User: The target is an HPF/RaiA family ribosome-associated protein from an unclassified Polaromonas, and the binder is a nanobody.

Target sequence: MEIIFESREPWLERLRGFAVRRVRQATRPLDWLAPRARVQMSDVPGATDGIDKRCQVELTAEGAGTVVVTSITRDWGSALQSALSRAIRALLRKLQPAPTHIRTRTRAITHQR

Starting nanobody: QLQLVESGGGLVQAGGSLRLSCTASGRSEEMGWFRQGPGKEREFVARIDWDDGEAYYADSVKGRFTISRDNAKNTLYLQMNSLKSEDTAVYYCAALDPWGDDPTGGVSSWGKGTRVTVSS

Here is the predicted structure of the unmutated complex.
């Protein structure tokens, strides 16, 4: 699996090893799709005087194409985990058959009787 | 939750060397050493990425101290050379959370400490 880590700030390079290992671990169930990942981290101005942590995850896999997800949280670990989890779910949705338009759980089945 | 046991502290002459060890009950992504001198706050000494061995040091110890680990023994080391009286402290092994913004943030577990005394 190819994983590219990009930091917009030099001090974030220390996170490369930790980030690459987290991505590899999370995407292991998808190895049969020959996945590739690109992770980008940067500080952004927060809602207060603080600084938020932005993490963008791009996942590409055979049969599913590419998804790009961005998460902004107060913490690098949370930003990566959120973006990674959301990107994996989005990728898997691209592999599913077309969904049905009607779900019966809140519907006709429960109204009988 | 991780149990950390330090050893190797003792009395040493200025200019001497000492090696500290820390055995961990389990795995951590990052581990490090901190110290607390008499009348001082606990301060960062060194930390290491457990998987690839990349290390970071406080400026006050850079070039004199070396952090290392042995994955097979689940053991962290601190080699201390060219010791000075300022290095006198209780040294603590720590399990770290690497995702923080500063070197002292995110300690999840502390050892009980081992005392190092550097005499003139």
């Amino acid at each position: 699996m190819e994983i590219i880590f990009e930091s917009r700030e030099p001090w974030l390079e220390r996170l490369r090893g930790f980030a690459v290992r987290r991505v590899r671990q999370a995407t292991r169930p998808l190895d049969w799709l020959a996945p590739r990942a690109r992770v980008q981290m940067s500080d952004v101005p927060g809602a207060t005087d603080g600084i938020d942590k932005r993490c963008q995850v791009e996942l590409t896999a055979e049969g599913a194409g590419t998804v790009v997800v961005t998460s902004i949280t107060r913490d690098w670990g949370s930003a990566l985990q959120s973006a990674l989890s959301r990107a994996i779910r989005a990728l898997l949705r691209k592999l599913q058959p077309a969904p049905t338009h009607i779900r019966t759980r809140t519907r006709a089945i429960t109204h009988q009787r | 939750q991780l149990q950390l046991v330090e050893s190797g502290g003792g009395l040493v002459q200025a200019g001497g060397s000492l090696r500290l060890s820390c055995t961990a009950s389990g795995r951590s992504e990052e581990m490090g050493w901190f110290r607390q001198g008499p009348g001082k706050e606990r301060e960062f000494v060194a930390r290491i990425d457990w998987d690839d061995g990349e290390a970071y040091y406080a400026d006050s110890v850079k070039g004199r101290f070396t952090i290392s680990r042995d994955n097979a023994k689940n053991t962290l080391y601190l080699q201390m050379n060219s010791l000075k009286s300022e290095d006198t402290a209780v040294y603590y092994c720590a399990a770290l959370d690497p995702w923080g913004d500063d070197p002292t943030g995110g300690v999840s577990s502390w050892g009980k400490g081992t005392r190092v005394t550097v005499s003139s």

Where is the site?

Expert: It is mostly helical, covering target residues between E13 and R22 along with W76, G77 and L80. A loop adds D75, and strands add M41, D43 and K53. Numbering runs sequentially along each chain, without an antibody scheme. Every structure and binding outcome here is computed rather than measured.

User: Binder P98 rests against target F18 and makes a backbone hydrogen bond with target R14. Would P98T hurt the binder's grip?

Expert: Yes, predicted binding is far weaker. The variant has no reliable pose, so its contacts are unknown. Threonine may loosen a loop that proline's ring holds in shape.

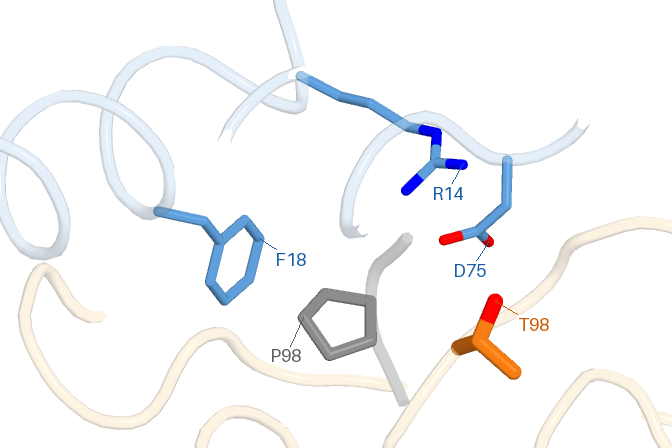
P98T is overlaid on the parent's pose, with the old side chain gray, the new one orange, and target R14, F18 and D75 blue. In every panel, a dashed line is a polar contact in that particular model; a bond that most other predictions lack is treated as absent in the text.

User: Binder W99 nestles among target L15, F18, A19, R22, W76, G77 and L80. Does binding get worse or better with W99F?

Expert: Much worse, by the prediction, and the binder's placement becomes uncertain. Phenylalanine is still aromatic, but is probably too small to fill this largely nonpolar patch between helices.

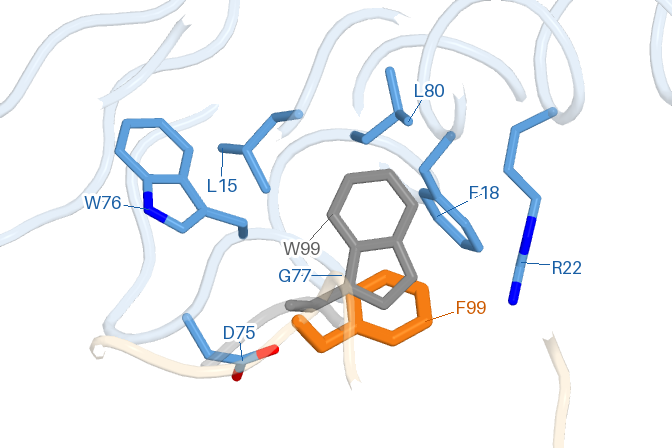
W99F is shown with target L15, F18, R22, D75, W76, G77 and L80.

User: Would P98N, replacing the proline that contacts target R14 and F18, disrupt binding?

Expert: Yes, modelled binding is severely disrupted, and no dependable pose emerges. Asparagine, like threonine, is polar and lacks the ring, so both loop shape and packing may suffer.

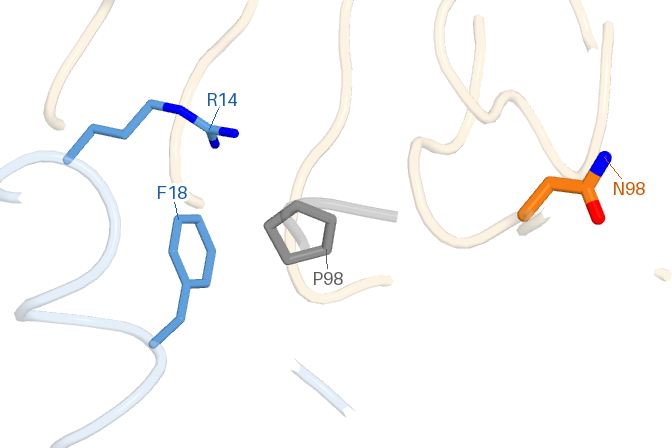
P98N is laid onto the parent's pose beside target R14 and F18.

User: Binder E30 lies against target F18. How does E30Y change affinity?

Expert: It sharply lowers predicted affinity and leaves the pose unresolved. Tyrosine could stack with phenylalanine in principle, but it may be too bulky here, and it removes a negative charge near target R14.

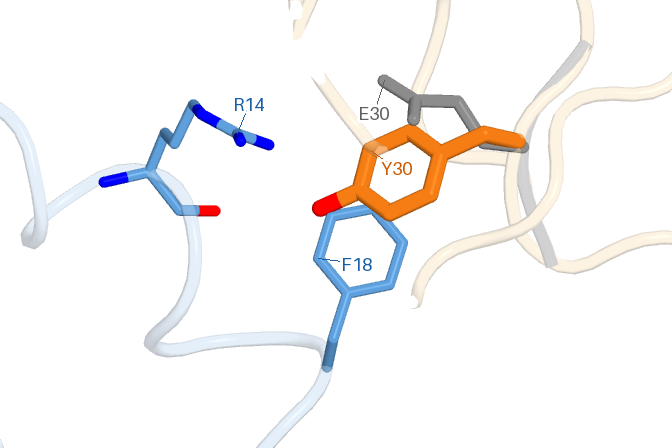
E30Y is overlaid on the parent's pose with target R14 and F18.

User: Binder D51 presses against target R21 and forms a salt bridge with it. Would D51G weaken the binder's hold?

Expert: Yes, a large loss is predicted, with no trustworthy pose. Glycine has no side chain to pair with the arginine, and its flexibility may also unsettle the loop.

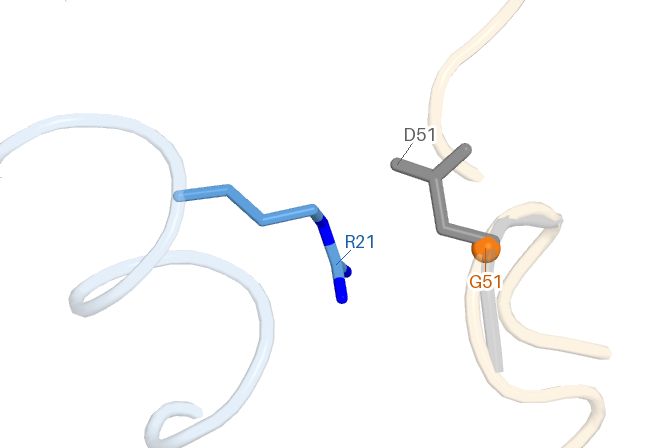
D51G is superimposed on the parent's pose next to target R21.

User: Binder Y56 only grazes target R14. Is binding worse or better with Y56E?

Expert: Far worse in the prediction, and the binder cannot be placed with confidence. So light a contact does not explain the size of the loss. The ring may support nearby binder residues in a way glutamate cannot.

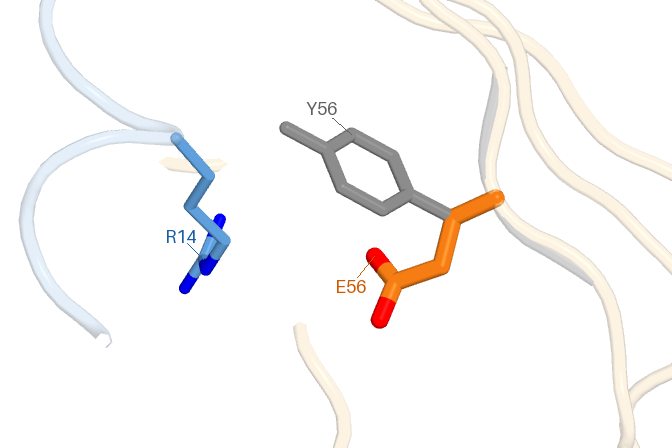
Y56E is laid onto the parent's pose near target R14.

User: Binder G100 also just brushes target R14. Would G100K disrupt binding?

Expert: No, it greatly enhances predicted binding, and the variant becomes the parent sequence for the next round. K100 makes a backbone hydrogen bond with target R14 and a salt bridge with target D75. The long, positive side chain reaches an acid that glycine cannot, probably anchoring the loop right beside binder W99.

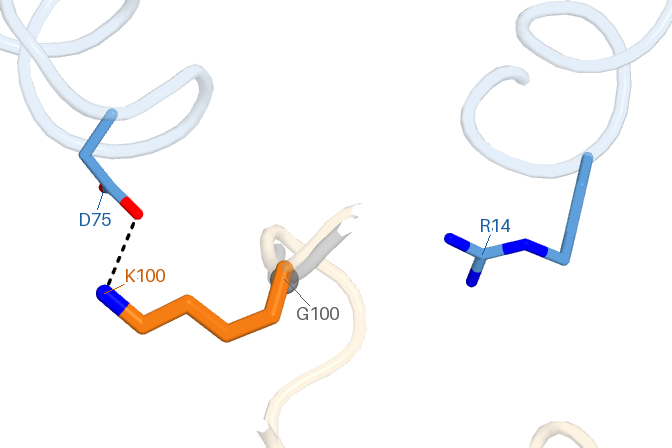
G100K is shown with target R14 and D75.

User: In this parent sequence, binder P98 still touches target F18 and hydrogen bonds to R14 through the backbone. What does P98L do to affinity?

Expert: Computed affinity falls steeply, and no clear pose remains. Nonpolar leucine fails as threonine and asparagine do, which suggests the position needs proline's shape and backbone constraint more than hydrophobicity alone.

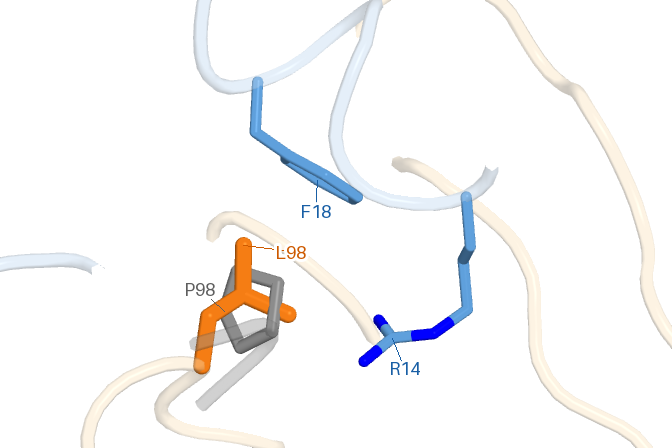
P98L is overlaid on the parent's pose beside target R14 and F18.

User: Binder D49 sits against target F18 and forms a salt bridge with target R21. Would D49Y hurt the grip?

Expert: Yes, binding is expected to be much weaker, and the pose is uncertain. Tyrosine gives up the charge that pairs with R21 and may crowd F18.

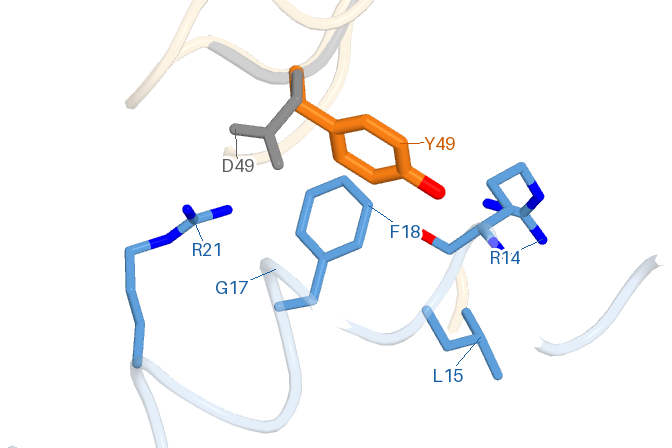
D49Y is laid onto the parent's pose among target R14, L15, G17, F18 and R21.

User: Binder E30 now has a salt bridge with target R14 as well as its contact with F18. Does E30R make binding worse or better?

Expert: Much worse, as modelled, with no reliable placement. Arginine probably repels target R14. Both substitutions tried here remove the acid and add bulk, and either change could contribute.

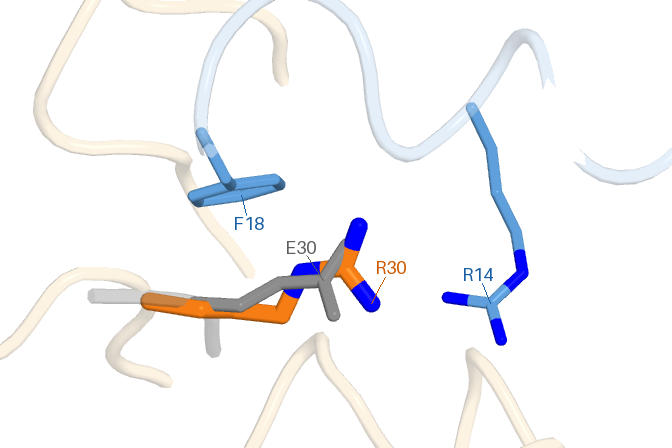
E30R is shown with target R14 and F18.

User: Binder G105 has no consistent contact with the target. Would G105K disrupt binding?

Expert: No, predicted binding improves, so G105K joins G100K in the parent sequence. The lysine has no consistent partner either, so the contacts do not explain the gain. An effect on loop shape or overall charge is possible.

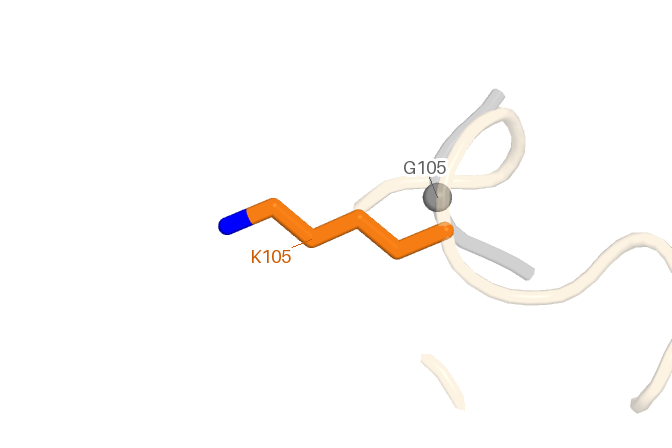
G105K is shown, with no target residue close enough to draw.

User: Binder E54 makes no lasting contact with the target. How does E54N change affinity?

Expert: Predicted affinity is about the same, and the parent sequence keeps E54. Asparagine does not engage the target either, so this charge seems dispensable.

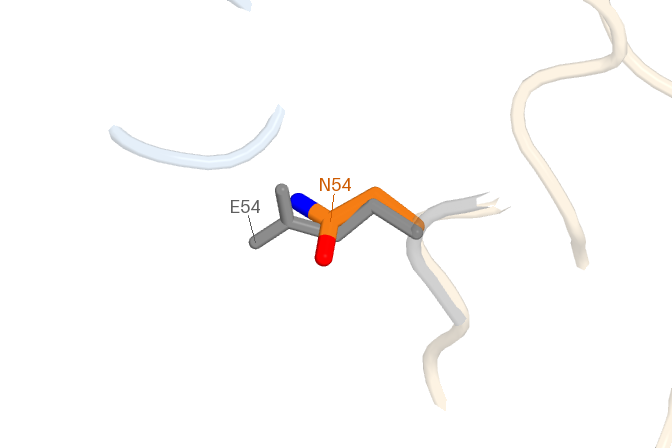
E54N appears without any target residue in drawing range.

User: Binder S108 also lacks a regular partner on the target. Would S108T loosen the binder's hold?

Expert: No, binding is predicted to hold steady, and the substitution is not carried forward. Threonine gains no stable contact, so its extra methyl group probably has little to act on.

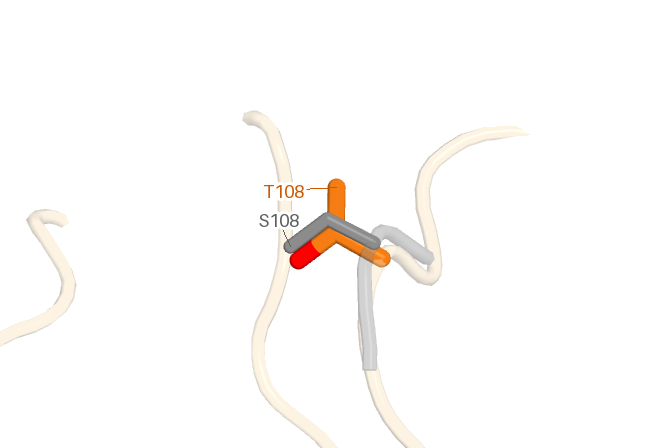
S108T is shown, with the target too distant to draw.

User: Binder T104 does not reliably touch the target. Is binding worse or better with T104L?

Expert: Most likely neither, according to the prediction, so T104 stays. Leucine also finds no stable contact, and added hydrophobicity presumably offers little without a surface to cover.

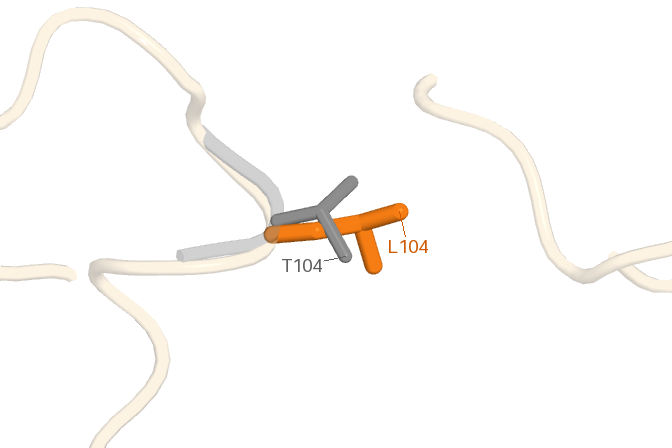
T104L appears with no target residue near enough to include.

User: Would D49Q, replacing the binder aspartate that touches target F18 and pairs with R21, disrupt binding?

Expert: Yes, predicted binding is badly disrupted. Glutamine still lies against F18, but the salt bridge with R21 is gone. Binder D52 also loses its bridge to R21, and binder D101 is no longer close to the like-charged target D43. Taken with D49Y, this suggests that position 49 needs a short, negative side chain and that packing alone is insufficient.

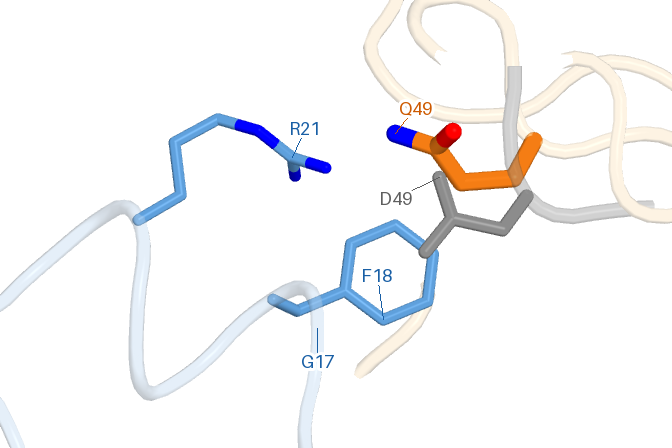
D49Q is shown with target G17, F18 and R21.

User: Binder E54 still has no steady partner on the target. How does E54S affect affinity?

Expert: Computed affinity is essentially unchanged, so the parent sequence stands. Serine makes no lasting contact, consistent with a tolerant position. Elsewhere, binder D101 loses both its salt bridge with target K53 and its closeness to target D43, so a lost attraction and a lost repulsion may offset each other.

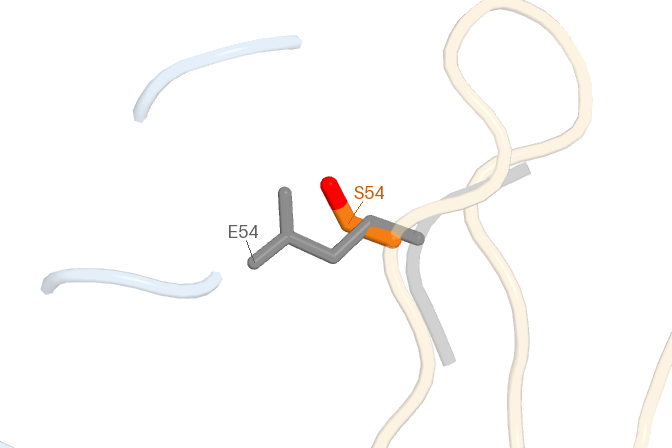
E54S is shown, with no target residue within drawing distance.

User: Which design is best overall?

Expert: The G100K/G105K variant, which has a confidently modelled interface and is predicted to bind far better than the starting nanobody.

Its sequence is: QLQLVESGGGLVQAGGSLRLSCTASGRSEEMGWFRQGPGKEREFVARIDWDDGEAYYADSVKGRFTISRDNAKNTLYLQMNSLKSEDTAVYYCAALDPWKDDPTKGVSSWGKGTRVTVSS

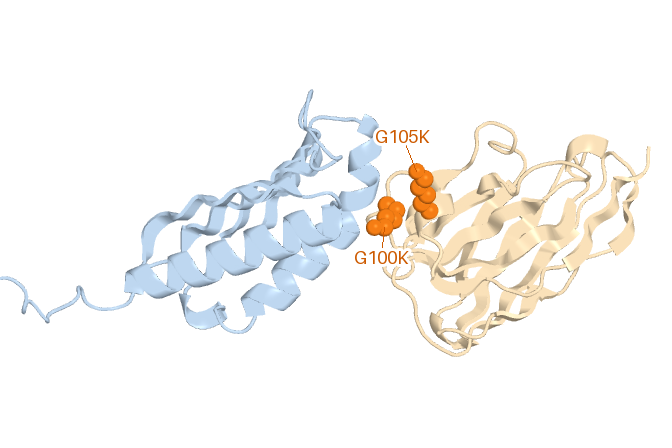
The whole final complex has the target in pale blue and the binder in pale orange, with the G100K/G105K side chains as orange spheres.

User: What does this target want from a binder?

Expert: The predictions favor a nonpolar center surrounded by matched charges. At the center, binder W99 supplies a large aromatic ring to the patch around target F18 and W76, while binder P98 lies against F18 and probably shapes the loop.

Around it, they favor acids facing the target's arginines: binder E30 with R14, E29 with R22, and D49, D51 and D52 with R21, although E29 and D52 are untested by substitution. Binder K100 supplies a positive charge for target D75. Tyrosine is preferred over glutamate at binder position 56, where it rests against target R14 in the final model, so a nearby arginine does not always call for an acid. Lysine is favored at binder position 105 for reasons the contacts leave open, and positions 54, 104 and 108 tolerate the substitutions tried.

The predictions argue against replacing the binder's P98, shrinking W99, making position 56 acidic, or removing the negative charge at 30, 49 or 51.